A binder at this site has to cover an oily patch of helical leucines and isoleucines while accommodating the acidic side chains around it and the polar groups near the start of the chain. The target is anthranilate phosphoribosyltransferase from Staphylococcus aureus, and the binder is a nanobody. Each effect described here rests on a computed assessment of a predicted interface, so neither structures nor outcomes are measured.

Target segment: MTLLTRIKTETILLESDIKELIDILISPSIGTDIKYELLSSYSEREIQQQELTYIVRSLINTMYPHQPCYEGLCVCAHRW

Starting nanobody: QVQLQESGGGLVQPGGSLRLSCAASGDTRNIYRLGWYRQAPGHQRELVAVKFVSDGETYTESVKGRFTISRDNARKMVYLQMNSLKPEDTAVYYCNAKGLESSSGGLREADYWGQGTQVTVSS

Modelled complex:
Amino acid sequence: MTLLTRIKTETILLESDIKELIDILISPSIGTDIKYELLSSYSEREIQQQELTYIVRSLINTMYPHQPCYEGLCVCAHRW
Amino acid sequence: QVQLQESGGGLVQPGGSLRLSCAASGDTRNIYRLGWYRQAPGHQRELVAVKFVSDGETYTESVKGRFTISRDNARKMVYLQMNSLKPEDTAVYYCNAKGLESSSGGLREADYWGQGTQVTVSS
């Protein structure tokens, strides 16, 4: 099932759906008109509280895409 | 419209490697997913690997650590590097691209497929 179909038909979106939505919205290769229409489609939904958590997590992961870990320690690799 | 053309399939021994290529042509703007699927005789087509617009990637469990999807945007190419091949990897492999299009009826999905390339892993 494609992303647009899931946005239009599913009551609850998965975290992976939200991650892909955010990735499309921030990508320079996707036209602004397409982003606007996609965001409009998403905003027509009854947005669940868990989806807001997924949005915030996706934005944070975009800003900090690497977190190397050594022996239980995690370090944010800022840049990418 | 986007057209996809696979190449690089063939016969290889177990443990061997192959690199599949997929050439894209046409208007490739607004493509948000690139992928490889495979279909063995008597089976449904299954996802193998996805490359997202963010340059993230996922793999079906049976190929993790052995297969790598990549792309070259300048050449409009998508690749699947297949290492440590097993007889169960024998299938027709299809390149896929998913895009978004604006139309008079609103936003819609566009779904593009290549013709497929045969991979046979046999001793």

Numbering runs sequentially along each chain and follows no antibody scheme. In the starting binder, CDR1 places Y32 against target L3, E20 and I24, and R33 forms a salt bridge with target E20. CDR2 sits around target D23, to which binder S54 hydrogen-bonds. CDR3 lays L100 and L107 on the oily patch, with S102 and E109 making polar contacts. This nanobody is the current lead, and each design is built on the current lead and compared with it. Substitutions carry forward only when their design takes over as lead.

F52I with G106R is expected to hurt badly. F52 rests against target E20, whereas isoleucine only grazes target D23, and binder Y32, R33 and V53 each lose some packing. Position 106 merely brushes target E37 as either residue. The branched isoleucine may fit poorly where the flat ring lies, though the two substitutions are not separated.

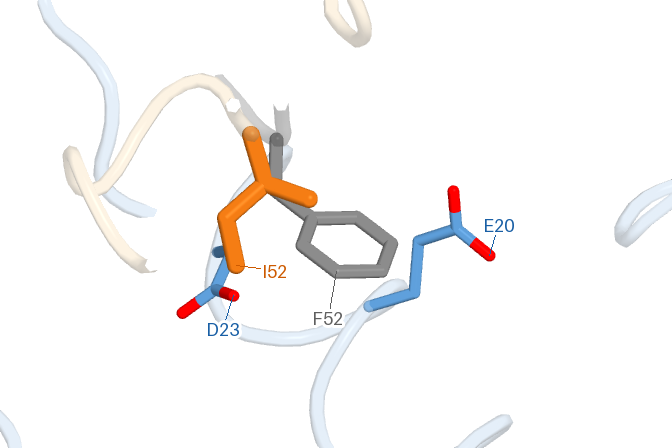
F52I is shown with the old side chain in gray, the new one in orange, and target E20 and D23 in blue. Each close-up shows one of several predicted models, with close polar atoms joined by dashes; the description keeps to bonds found in a majority of the models.

Pairing S102A with R108G is expected to hurt. Alanine lacks the hydroxyl that lets S102 hydrogen-bond to target E37, and it only skims that helix. Position 108 hardly meets target L4 before or after, but glycine could loosen CDR3, so either change may contribute.

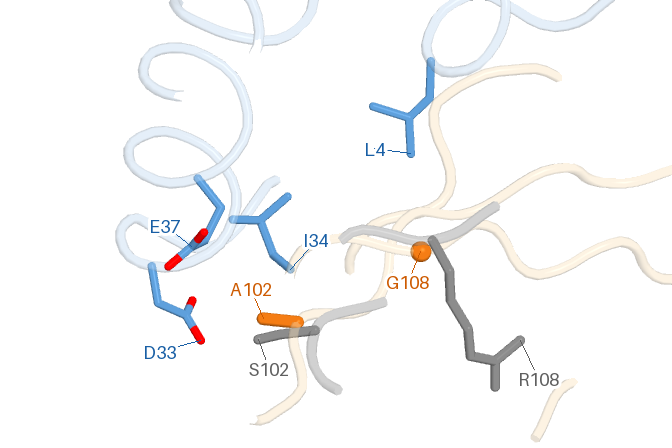
S102A and R108G appear with target L4, D33, I34 and E37.

A design carrying I31V and L100F is expected to hurt greatly. L100 nestles among target L4, I24 and I34; phenylalanine trades target L4 for L38, and binder S102 loses its hydrogen bond. Position 31 stays marginal beside target I30. The larger ring may reseat CDR3 unfavorably, despite some new packing by binder N30 and E109.

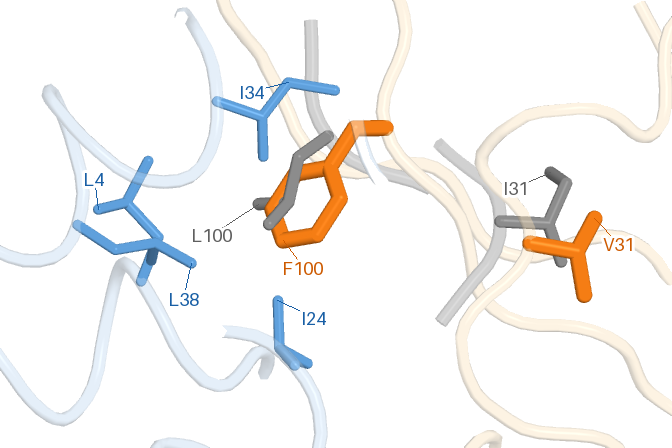
L100F and I31V are shown with target L4, I24, I34 and L38.

Together, N30H and K98N are expected to hurt severely. N30 hydrogen-bonds to the backbone of target G31, while histidine makes only glancing contact with target I30. Position 98 remains at the fringe of target T2. A bond to backbone demands precise reach and angle, which makes its loss a plausible cause.

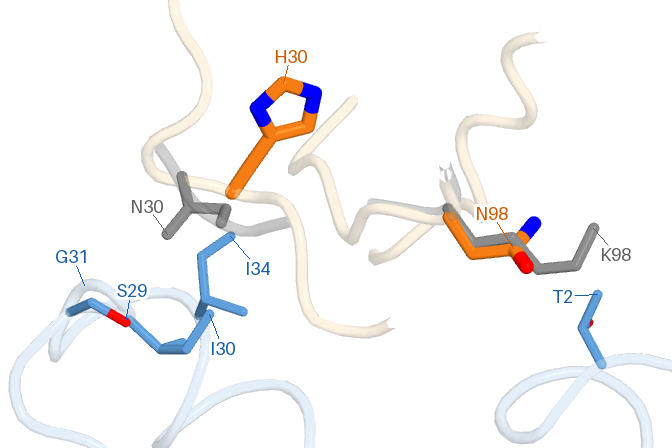
N30H and K98N appear with target T2, I30 and G31.

The combination of R33V, L107K and E109G is expected to hurt badly. The binder can no longer be placed reliably, so only the old contacts offer clues. Valine cannot make the salt bridge to target E20, lysine brings charge to a leucine's largely oily seat, and glycine removes the side chain lying along target T2 and L4.

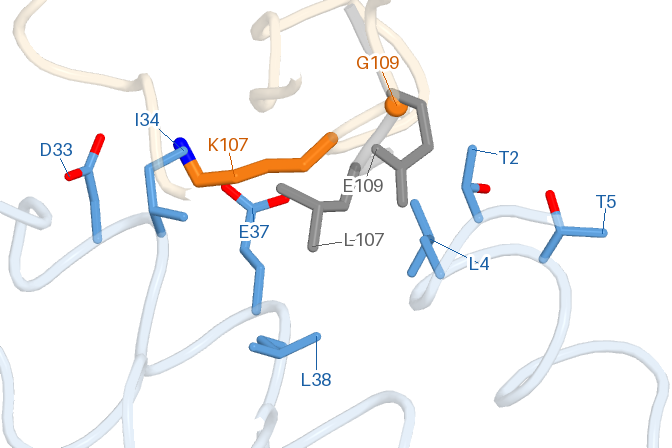
L107K and E109G are laid onto the lead's pose, near target T2, L4, I34 and L38.

N30S plus Y32F is expected to hurt a great deal. The prediction settles on no trustworthy arrangement. Serine may be too short to reach the backbone of target G31, and phenylalanine drops the hydroxyl from a ring that lies against target L3, E20 and I24. Substitutions that look conservative can still be costly together.

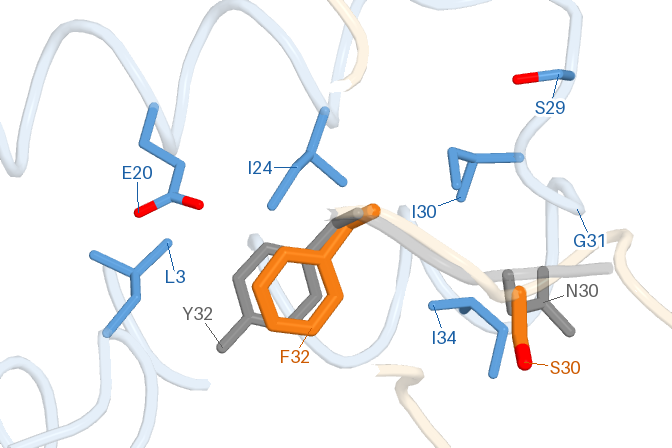
Y32F and N30S are shown with target L3, E20, I24 and G31.

Making V53T, G106M and R108K at once is expected to hurt. Threonine gains a hydrogen bond to the backbone of target D23 but gives up valine's packing against target D23, I24 and S27. Binder Y32, R33 and L100 also lose packing, while positions 106 and 108 remain peripheral. The polar bond seems a poor exchange for nonpolar contact.

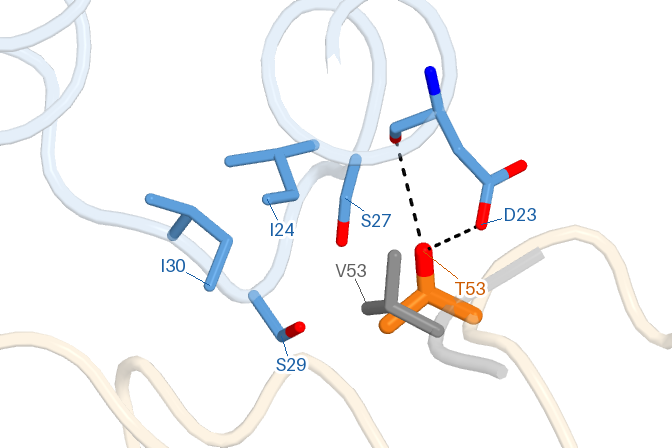
V53T appears beside target D23, I24 and S27.

L107Y, R108H and E109Q are jointly expected to hurt severely. How this design would dock is unclear. Tyrosine may be too bulky for leucine's place among target L4, I34, E37 and L38, and glutamine removes a charge that probably strengthens hydrogen bonds to target T2 and the L4 backbone.

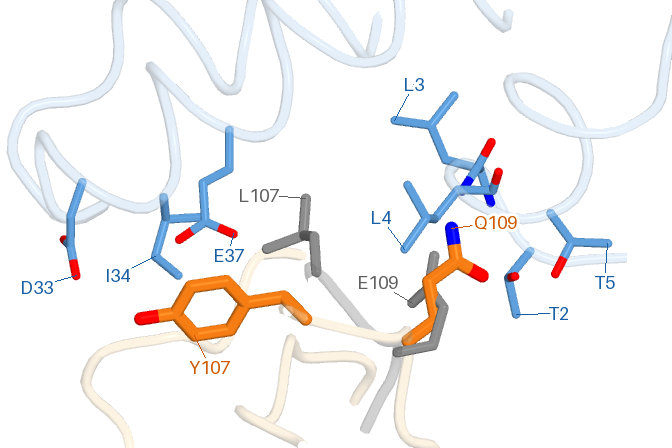
E109Q and L107Y are overlaid on the lead's pose, with target T2, L4, I34 and E37.

With V53L and L107M, the changes are expected to hurt greatly. Leucine at 53 loses target S27. Methionine keeps the packing partners of L107, but its backbone hydrogen bond moves from target K8 to E37. The binder shifts, and its R33 and S54 lose packing, suggesting that shape matters even when oily character is preserved.

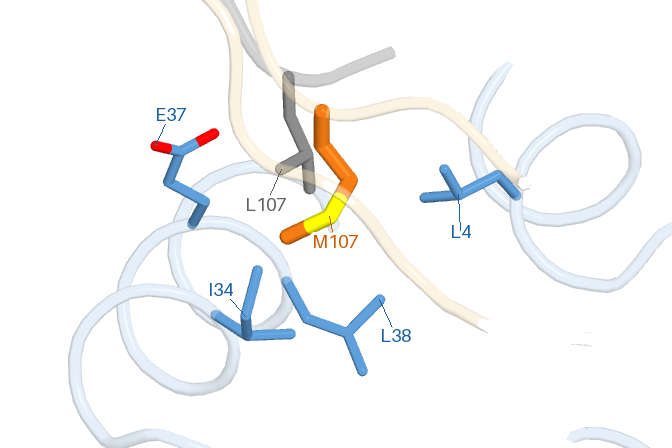
L107M is shown among target L4, I34, E37 and L38.

F52I, K98R and E109D together are expected to hurt. R98 now leans on target T2, and D109 keeps the contacts with target T2 and the packing against L4 while its bond to the target backbone moves from L4 to T5. However, I52 again leaves target E20, and binder R33 loses its salt bridge there. Those losses may outweigh any gain near target T2.

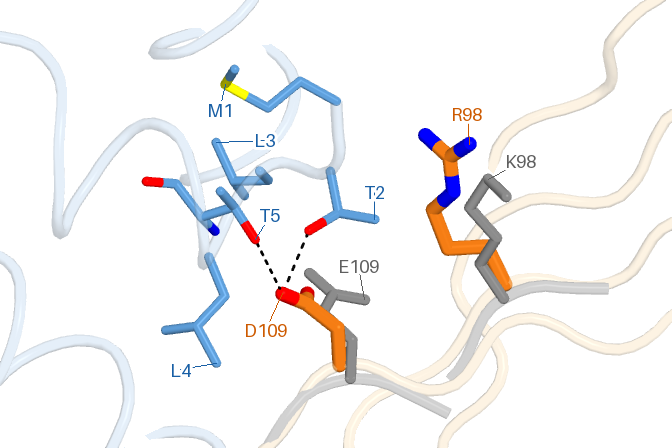
E109D and K98R appear along target residues M1 through T5.

S102N alongside E109M is expected to hurt badly. No dependable complex emerges. Methionine cannot reproduce glutamate's hydrogen bonding at target T2 and L4, and asparagine may not meet target E37 as serine does, but neither explanation can be checked against new contacts.

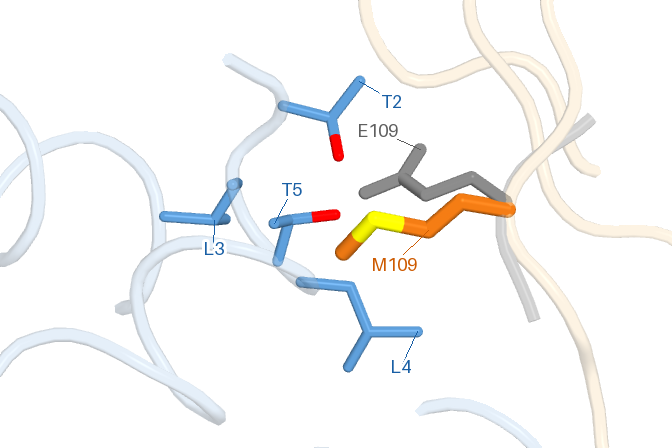
E109M is laid onto the lead's pose, beside target T2, L3, L4 and T5.

Combining K98H and L100E is expected to hurt severely. The binder's placement becomes uncertain. The likelier culprit is L100E, since it would bury a carboxylate among target L4, I24 and I34, stripping away water without supplying a countercharge. K98 has little contact to lose.

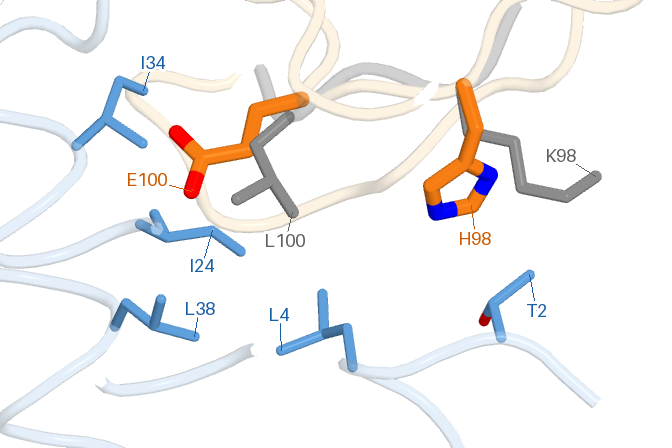
L100E and K98H are overlaid on the lead's pose, with target T2, L4, I24 and I34.

The pair S102D and L107T is expected to hurt greatly. The modelled complex is too uncertain to read. Aspartate would probably repel target E37, serine's hydrogen-bond partner, and the smaller, more polar threonine would cover less of target L4, I34 and L38.

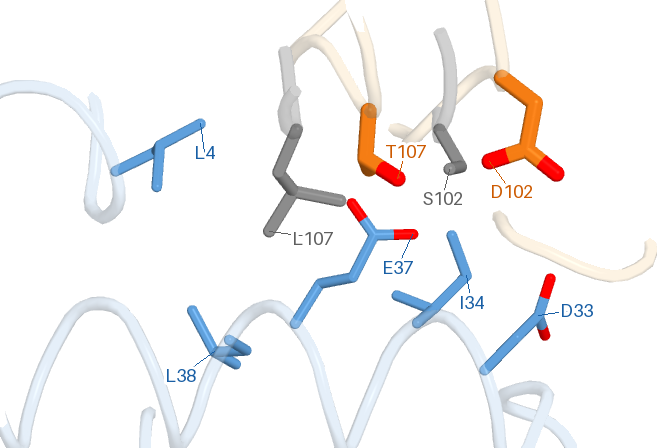
L107T and S102D are placed on the lead's pose, near target L4, D33, I34, E37 and L38.

F52M, G56R and E109D together are expected to help. M52 keeps contact with target E20 and adds D23. Where glycine has no steady partner, R56 lies along target K19 and forms a salt bridge with target D23. D109 hydrogen-bonds to target T2 and T5, and nearby packing rearranges, with binder V53 moving from target D23 to I30. The new charge pair is an attractive explanation, though no design isolates it. All three substitutions pass into the current lead.

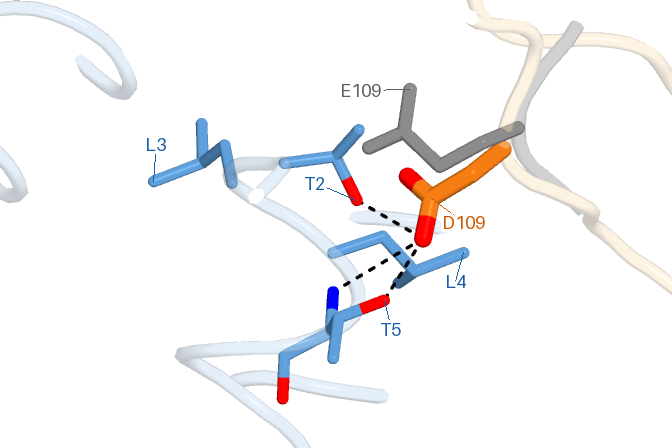
E109D is shown with target T2, L3, L4 and T5.

Adding K98R and S102L is expected to help. Position 98 rests on target T2 both before and after. Leucine surrenders the hydrogen bond to target E37 but lies against target D33 and E37, plausibly covering their carbon stems in a way alanine cannot. Although binder Y32 loses its contacts with target L3, this design becomes the current lead.

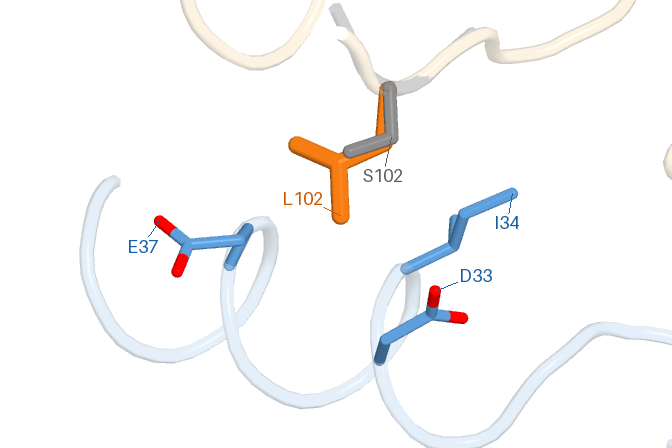
S102L appears beside target D33, I34 and E37.

G99K with D111E is expected to help. Neither glycine nor lysine at 99 holds a steady target contact, so the contacts cannot explain any part it plays. D111 has no steady partner in the current lead, but the longer glutamate reaches target T2. Binder D109 also gains bonds to the backbone of target L3 and L4 while losing one to T5, perhaps securing the chain's start, and binder L100 leaves target L4. Both substitutions join the current lead.

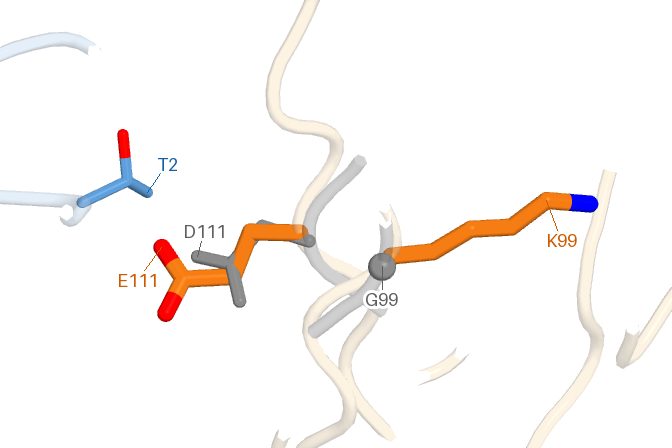
D111E and G99K are shown with target T2.

A design with R33K, V53I and D109Y is expected to hurt badly. K33 preserves the salt bridge to target E20, and I53 exchanges target I30 for S29. Tyrosine adds packing against target L3 but loses the bond to its backbone, while binder R98 and E111 both come away from target T2. The ring may crowd that polar cluster.

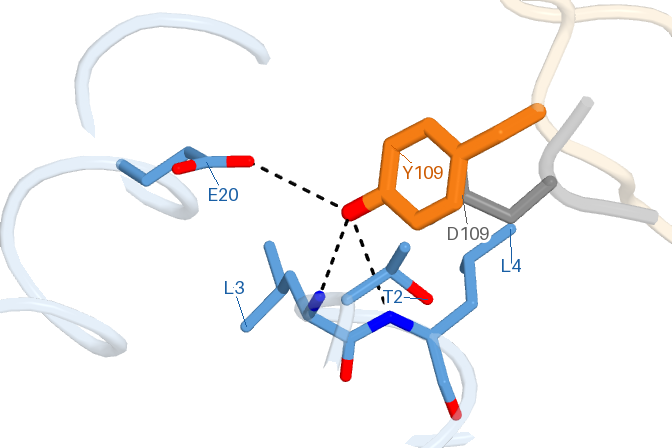
D109Y appears with target T2, L3, L4 and E20.

The best design overall carries F52M, G56R, K98R, G99K, S102L, E109D and D111E. Relative to the start, these substitutions are expected to help greatly, and the interface is predicted with confidence.

Final nanobody: QVQLQESGGGLVQPGGSLRLSCAASGDTRNIYRLGWYRQAPGHQRELVAVKMVSDRETYTESVKGRFTISRDNARKMVYLQMNSLKPEDTAVYYCNARKLELSSGGLRDAEYWGQGTQVTVSS

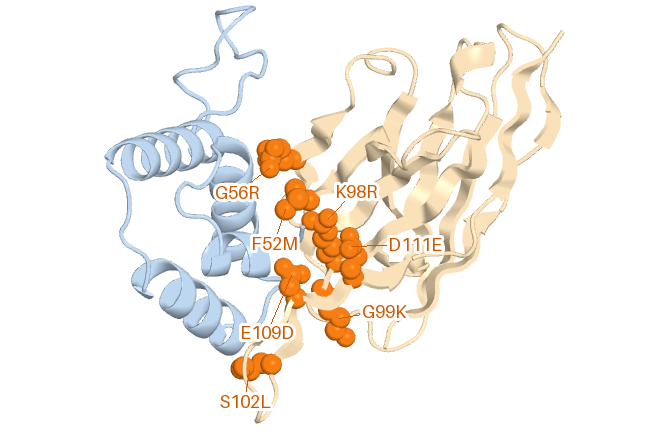
The whole final complex shows the target in pale blue and the binder in pale orange, with side chains that differ from the start as orange spheres.

The predictions favor an aliphatic center, with binder L100 and L107 covering target L4, I24, I34 and L38, and compact V53 against target S27 and I30. Around it, they favor positive charges facing the acidic rim, binder R33 at target E20 and R56 at target D23, supported by flexible M52 and the hydroxyl of S54. In CDR1, N30 bonds to target backbone and Y32 covers target I24. Leucine at binder 102 suits the flank of target D33 and E37. The start of the target chain is best served by a carboxylate at binder 109, with the long side chains of R98 and E111 reaching target T2.

The predictions disfavor designs with charge or aromatic bulk at binder 100 or 107, a non-acidic residue at 109, isoleucine at 52, or replacements for N30 and V53. Because every design changes several residues, each of these preferences is an inference from combinations.